# Minibinder design against the Haploplasma modicum 3'-5' exonuclease

Target, the 3'-5' exonuclease from Haploplasma modicum: MFKHEEILVFDFETTGLSATNDQILEIGAAKYKKVNGNFQLVDELSLILNTDNPISEKITEITGITPQMQEKHGVSQNEGFNRLDSLINKDTLLIAYNIQFDLGFLLNFYYNNYDKNFKLENDILDIMAIYKDRHKFPHRLESGVLKYQINFPNTHRALDDVKATYALLLAMKEEKNNIEKYVNVIGFNKKYGVSGPKLDKVRYVAQYGGFGEIDKL

Starting binder: DEEEDLYLLRDVFENYRTPMSLEEIENIKKDVEDVLKKYDLSEEDKAMLYKLYGELVYRQSVILGN

Computed backbone of the complex, before any changes:
């Protein structure tokens, strides 16, 4: 599958879209380690984080996280950071769906809790880049779950989305075994540009949907 | 053409989840207006573009502190 010895699939629920002005509200992560050539689940993380501002009804509607859940289960931003960082080694392949979004929040998490000069050296994989090359709009995770008949709850809770993302990756690998070509590849909107942080090791590819752009490189 | 113009805005609506400047927001709003005026769109595509437009207005209000 991949040359990496470890992968981390992760997902953030947030109080908004701005990595610098909004906060991570929930962390979902699943860590897999290669054992005899196959990735095996070795750890999971599901955390609700405390935030500076109260959770609005709109955020609860989007995330499924109520102020009561946050009051009961919330941990500090710094504790959430330490827990997530403990799962990441320099050789860990970082995986998400629409990873540009999560990378913005991840880099800001390191900026606020570790080092303002932090540089992410890990390889990344955006599951959406694979899905966009194979299928026409829409390209949300829910569309992929439906397309490949994946039986996971669509609760929008972070760990559930992490599990769905991994299942989608495996289904796409079974369909066409070219998923390693997408390591360090991020798709972008030709007119409106790259939608997240720019990383030196990443190849940016304009994608529309269903045109196999990776095979044209 | 219509298919490309619609895809570009559909992709913004679905996946463009980074902060935008006031100028970027105004440019996308104008593009939405232009596409709505230029093409005879399905009701589904019009509804999506109206929702995108509303979200852009909301993002402007957040930036302006209103």
């Amino acid at each position: 599958m991949f040359k990496h010895e470890e992968i981390l699939v992760f997902d953030f629920e947030t109080t908004g879209l701005s990595a610098t002005n909004d906060q991570i509200l929930e962390i979902g992560a699943a860590k897999y380690k290669k054992v005899n050539g196959n990735f095996q689940l070795v750890d999971e993380l599901s955390l609700i984080l405390n935030t500076d501002n109260p959770i609005s009804e709109k955020i609860t509607e989007i995330t499924g996280i109520t102020p009561q859940m946050q009051e009961k289960h919330g941990v500090s931003q710094n504790e959430g950071f330490n827990r997530l960082d403990s799962l990441i080694n320099k050789d860990t392949l970082l995986i998400a769906y629409n990873i540009q979004f999560d990378l913005g929040f991840l880099l800001n998490f390191y900026y606020n809790n570790y080092d303002k000069n932090f540089k992410l050296e890990n390889d990344i994989l955006d599951i959406m880049a694979i899905y966009k090359d194979r299928h026409k709009f829409p390209h949300r995770l829910e569309s992929g779950v439906l397309k490949y008949q994946i039986n996971f709850p669509n609760t929008h809770r972070a760990l559930d989305d992490v599990k769905a993302t991994y299942a989608l990756l495996l289904a796409m690998k079974e369909e066409k075994n070219n998923i390693e070509k997408y390591v360090n590849v991020i798709g972008f909107n030709k007119k409106y540009g790259v939608s997240g942080p720019k990383l030196d090791k990443v190849r940016y590819v304009a994608q529309y949907g269903g045109f196999g752009e990776i095979d044209k490189l | 053409d219509e298919e490309e113009d619609l895809y570009l805005l559909r992709d913004v609506f679905e996946n463009y989840r980074t902060p935008m400047s006031l100028e970027e927001i105004e440019n996308i709003k104008k593009d939405v207006e232009d596409v709505l005026k230029k093409y005879d769109l399905s009701e589904e595509d019009k509804a999506m573009l109206y929702k995108l437009y509303g979200e852009l207005v909301y993002r402007q209000s957040v930036i302006l502190g209103n």

None of these binders was made or assayed, so all structures and effects on binding are predictions.

## 1. Glu14Met

With Glu14Met, in the binder's first helix, the modelled interface deteriorated sharply. Glu14 had rested against the target loop from Phe137 to Arg140, forming a salt bridge with Arg140 and hydrogen bonds to the backbone of His139 and Arg140. Methionine has no carboxylate for these bonds, and the variant could not be placed reliably.

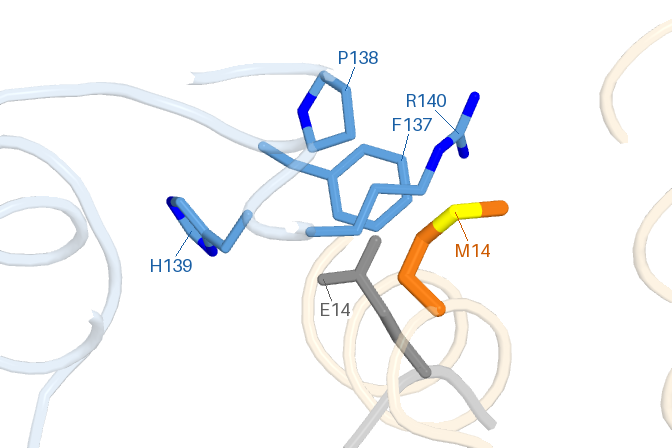
Glu14Met beside target Phe137, Pro138, His139 and Arg140, with the old side chain gray, the new one orange and target residues blue. Each close-up shows one of several predicted models, with close polar atoms joined by dashes; only those that persist from model to model count as bonds in the text.

## 2. Leu9Tyr

Leu9Tyr, in the same helix, came out far behind in the prediction. Leu9 had lain against target Tyr192. The larger, more rigid ring may fit poorly there, but the model was too uncertain to show its contacts.

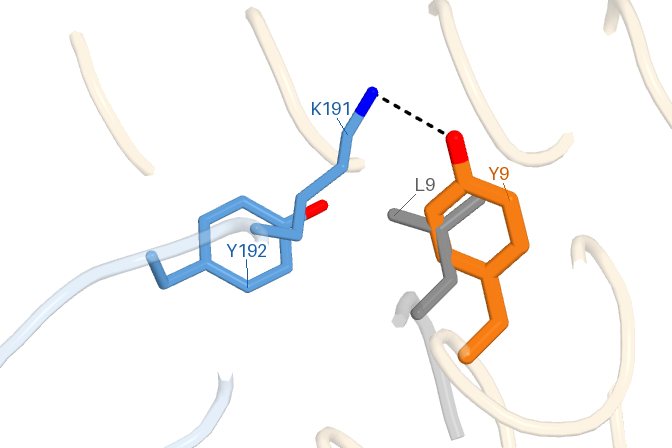
Leu9Tyr with target Lys191 and Tyr192.

## 3. Glu24Gln

Computed binding went up greatly with Glu24Gln, in the second helix, and this design became the incumbent. Glu24 had made no lasting target contact, whereas Gln24 hydrogen-bonded to the backbone of target Tyr192 and Val194. An amide can donate hydrogen bonds to backbone carbonyls and a carboxylate cannot, which probably explains the gain.

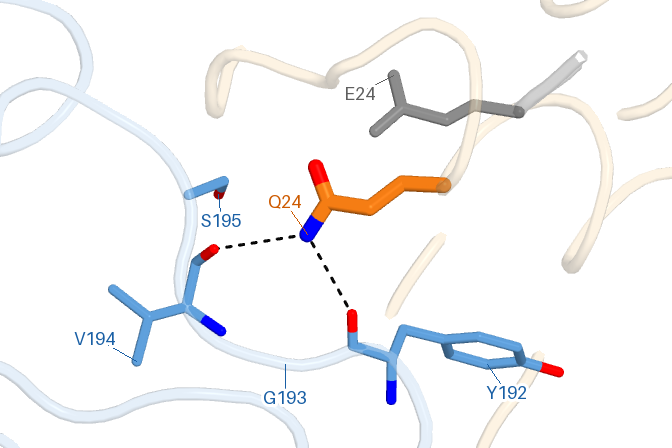
Glu24Gln alongside target Tyr192, Gly193, Val194 and Ser195.

## 4. Leu9Tyr

Tried on the new incumbent, Leu9Tyr was again predicted to weaken binding severely. Tyr9 only grazed target Lys191 and Tyr192, and binder residues 4, 7 and 8 lost hydrogen bonds to the target. The ring seemed to unsettle the helix without replacing leucine's packing.

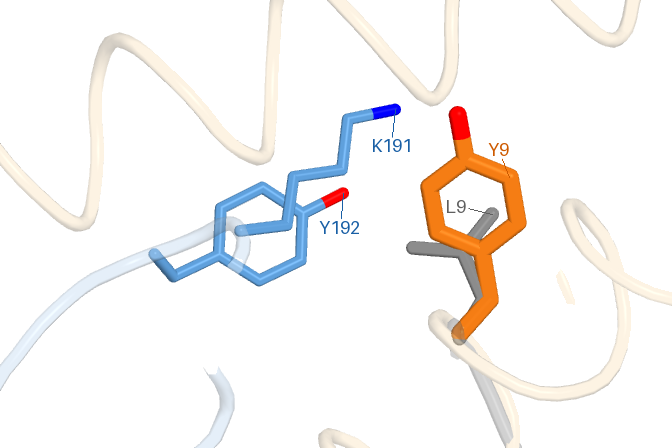
Leu9Tyr near target Lys191 and Tyr192.

## 5. Pro19Tyr

Pro19Tyr, in the loop after the first helix, scored level with the incumbent and was not kept. Pro19 had contacted target Gln100 and Gly196, and its backbone had hydrogen-bonded to target Ser195. Tyr19 made a backbone-to-backbone bond with Gly196 instead, an apparently even trade.

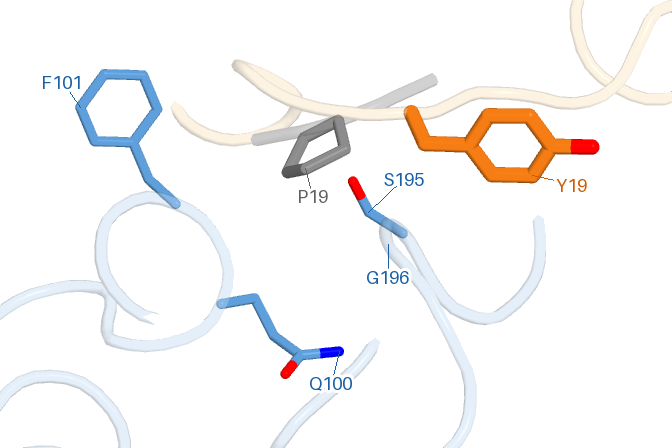
Pro19Tyr with target Gln100, Phe101, Ser195 and Gly196.

## 6. Thr18Asn

The modelled interface improved with Thr18Asn, which was carried forward. Both side chains at this loop position hydrogen-bonded to target Asn98. Elsewhere, a salt bridge appeared between binder Glu55 and target Lys58, while binder Glu4 and Pro19 lost hydrogen bonds. These contacts did not clearly explain the gain.

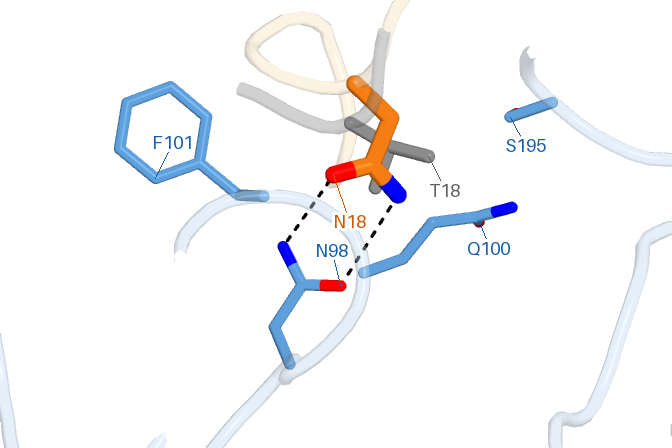
Thr18Asn among target Asn98, Gln100, Phe101 and Ser195.

## 7. Asn15Gln

Asn15Gln, at the end of the first helix, left computed binding about the same, so the incumbent stayed. Asn15 had only brushed target Asn98 and Met128. The longer glutamine settled against Met128, but the salt bridge from binder Glu55 disappeared.

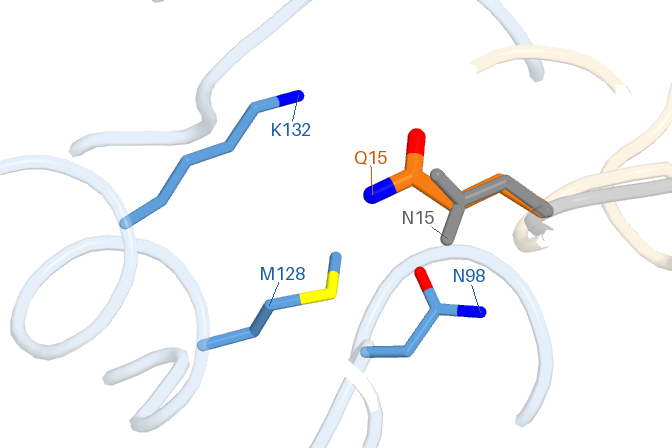
Asn15Gln with target Asn98, Met128 and Lys132.

## 8. Arg17Lys

The loop substitution Arg17Lys made no real difference to the prediction and was set aside. Both long, positively charged side chains lay against target Leu17 and Phe101, suggesting that the guanidinium group was dispensable. The binder's Glu55 salt bridge was again lost at no evident cost.

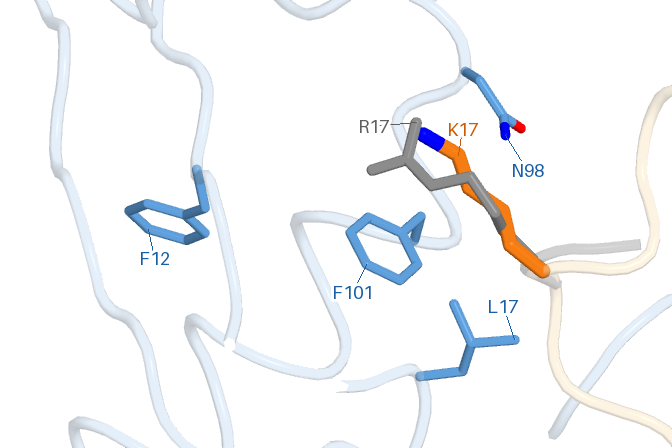
Arg17Lys near target Phe12, Leu17, Asn98 and Phe101.

## 9. Leu8Asp and Asn18Ser

Together, Leu8Asp and Asn18Ser scored above the incumbent and replaced it. In the first helix, Leu8 had touched target Lys191 and Tyr208 and bonded to target Asn189 through its backbone. Asp8 used its side chain for that bond and sat against Asn189, Lys191 and Tyr192, a polar setting that plausibly suits a carboxylate. Ser18 gave up the bond to target Asn98 and leaned on target Ser195, while binder Asn15 and Tyr16 gained hydrogen bonds. Neither substitution could be credited alone.

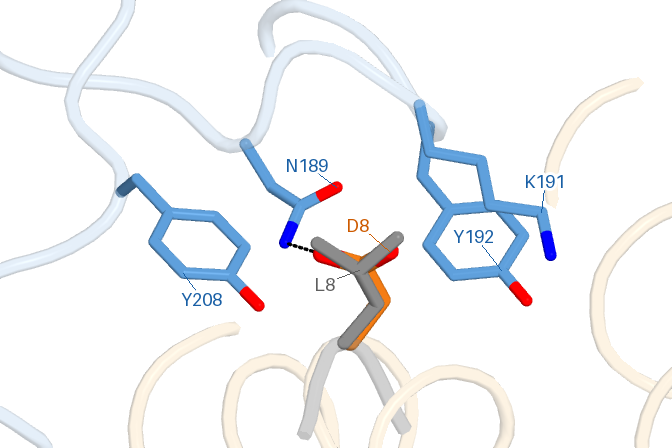
Leu8Asp with target Asn189, Lys191, Tyr192 and Tyr208.

## 10. Glu14Ala

Computed binding fell steeply with Glu14Ala. Alanine reached only target Phe137, losing the salt bridge to target Arg140 and the bonds to that loop's backbone. As with methionine, the missing carboxylate was the likely cause.

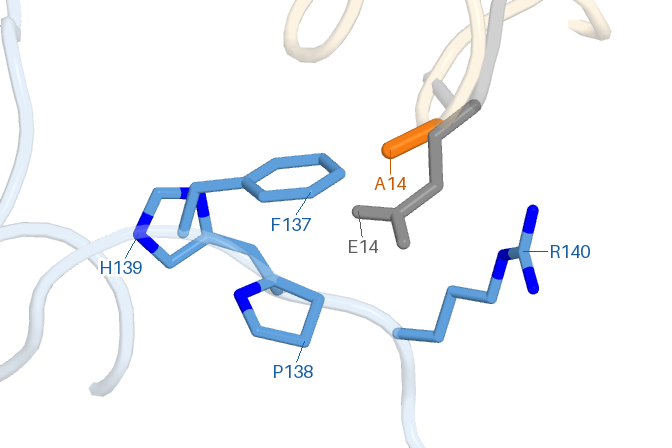
Glu14Ala opposite target Phe137, Pro138, His139 and Arg140.

## 11. Arg17Asn and Gln24Met

The pair Arg17Asn and Gln24Met scored far below the incumbent. Asn17 exchanged contact with target Phe101 for a hydrogen bond to target Asn98. Met24 lay against target Tyr192 and Ser195 but could not make glutamine's bonds to the target backbone. That loss probably mattered, although the two effects were not separated.

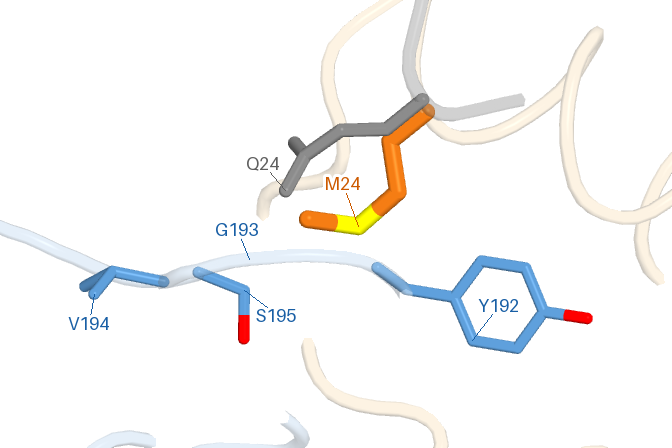
Gln24Met beside target Tyr192, Gly193, Val194 and Ser195.

## 12. Ser18Thr and Gln24Glu

Ser18Thr and Gln24Glu restored two starting residues, and the modelled interface deteriorated greatly. Where Ser18 had simply touched target Ser195, Thr18 hydrogen-bonded to it and to the backbone of target Gly196. Glu24, however, lost glutamine's bonds and found no stable partner. Step 3 makes it the likelier cause.

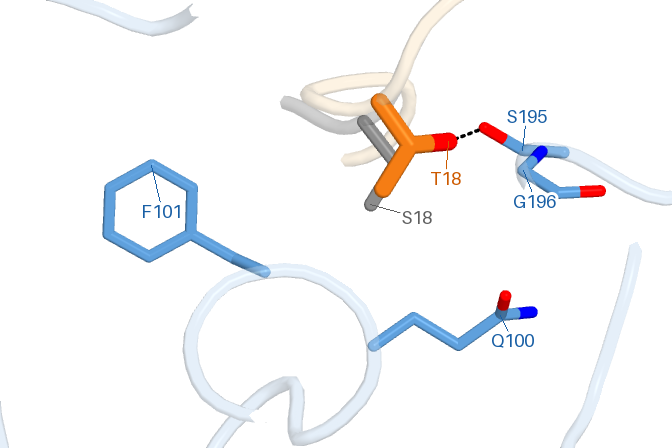
Ser18Thr with target Gln100, Phe101, Ser195 and Gly196.

## 13. Arg10Gly and Ser18Met

Combining Arg10Gly with Ser18Met was predicted to weaken binding considerably. Arg10 had rested on target Phe137, which glycine scarcely reached, and binder Tyr7 lost its bond to that residue's backbone. Met18 kept the contact with target Ser195 and added target Gln100. Glycine may also have loosened the first helix, but either substitution could have been responsible.

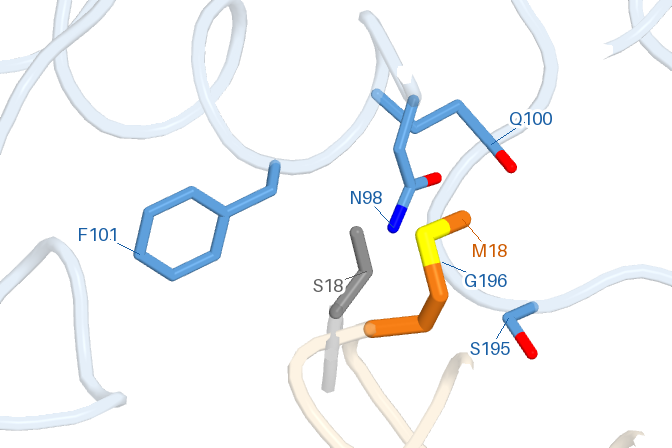
Ser18Met among target Asn98, Gln100, Phe101, Ser195 and Gly196.

## 14. Glu14Val

Glu14Val came out behind in the prediction, though by less than alanine had. Valine stayed in contact with target Phe137 and Arg140 but made none of glutamate's polar bonds. Its compact packing may have offset part of the loss.

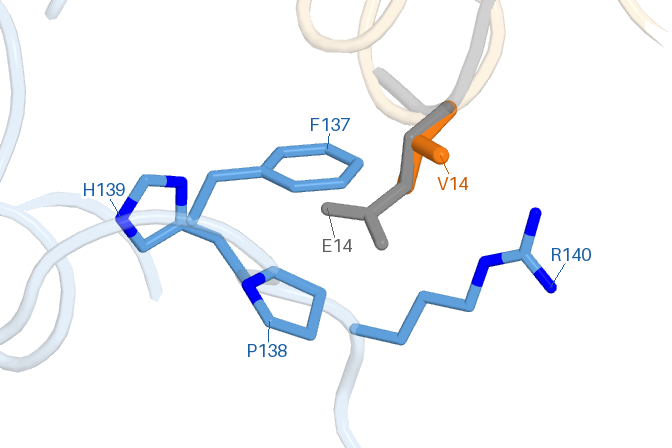
Glu14Val facing target Phe137, Pro138, His139 and Arg140.

## 15. Gln24Thr

With Gln24Thr, computed binding went down. The bonds to the backbone of target Tyr192 and Val194 vanished, leaving only a faint contact with Tyr192. Threonine can donate a hydrogen bond but was probably too short to reach.

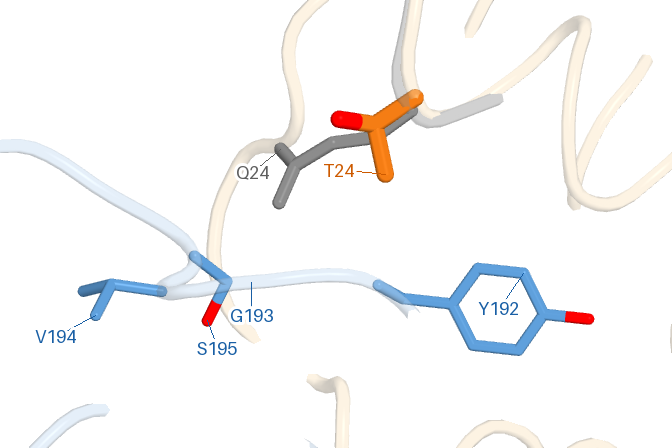
Gln24Thr near target Tyr192, Gly193, Val194 and Ser195.

## 16. Asn27Asp

Asn27Asp, in the second helix, tied with the incumbent in the prediction and was not adopted. Both residues only skimmed target Tyr192, so the added charge presumably had little to act on.

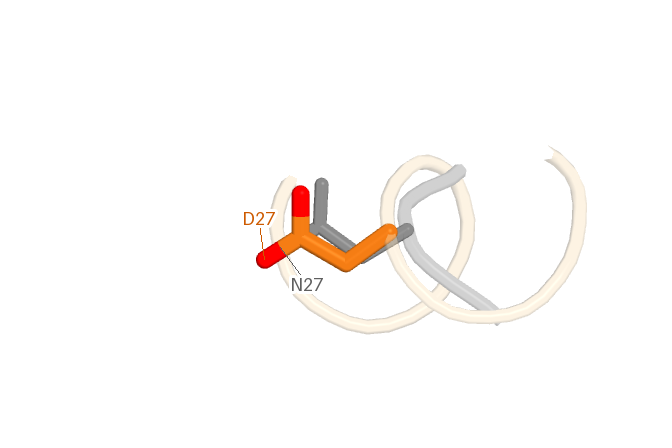
Asn27Asp, with no target residue close enough to be drawn.

## 17. Asp31Asn

One turn further along, Asp31Asn scored below the incumbent. Asp31 had formed a salt bridge with target Lys191 and a hydrogen bond with target Tyr192. Asn31 still touched Tyr192 but kept only a hydrogen bond to Lys191. With the shape nearly unchanged, the lost charge was the likely reason.

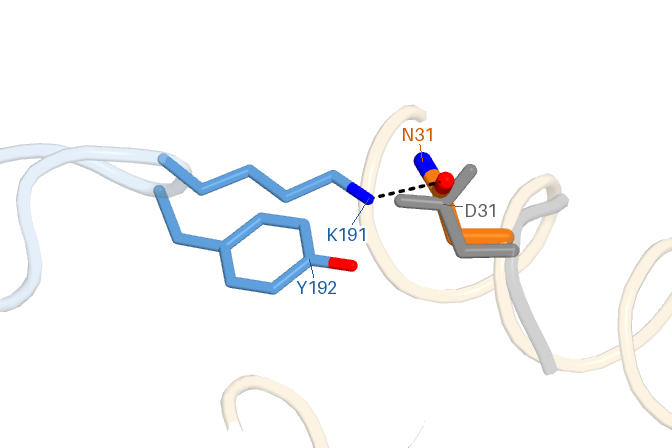
Asp31Asn with target Lys191 and Tyr192.

## 18. Ser18Gly

The modelled interface held steady with Ser18Gly, and the incumbent was retained. Glycine lost serine's contact with target Ser195 and came only loosely near target Gln100, Phe101 and Gly196. New contacts from binder Pro19, Glu55 and Tyr58 may have compensated.

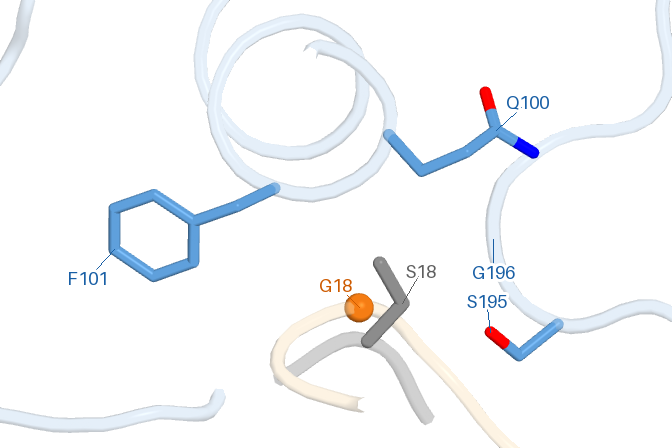
Ser18Gly near target Gln100, Phe101, Ser195 and Gly196.

## Final design

The best design came from step 9. It differed from the start by Leu8Asp, Thr18Ser and Glu24Gln, and was predicted to bind far better, with a confidently modelled interface.

Final binder: DEEEDLYDLRDVFENYRSPMSLEQIENIKKDVEDVLKKYDLSEEDKAMLYKLYGELVYRQSVILGN

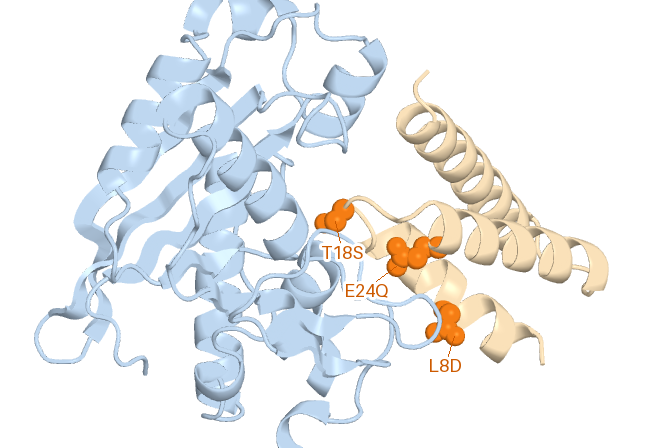
The final complex, with the target pale blue, the binder pale orange and the side chains that differ from the start as orange spheres.

## What the predictions favor

The predictions favored precise polar pairings with two target loops. At the loop from Phe137 to Arg140, binder position 14 needed glutamate, which all three hydrophobic replacements fell short of. At the loop from Asn189 to Gly196, position 24 needed glutamine's reach and hydrogen-bond donor, and position 31 preferred a negative charge facing target Lys191.

Around target Tyr192, leucine suited binder position 9, alongside the untested Val12 and Ile28. Binder Tyr7 and Asp11, also untested, bonded to target residues including Tyr208 and Lys132 respectively. Asp8 and Arg10 are reasonable to keep, though each was changed only as part of a pair. Positions 15, 17, 18, 19 and 27 each tolerated at least one substitution.

The changes to avoid, as modelled, were removing the carboxylate at 14 or 31, putting glutamate or a short side chain such as threonine at 24, and placing tyrosine at 9.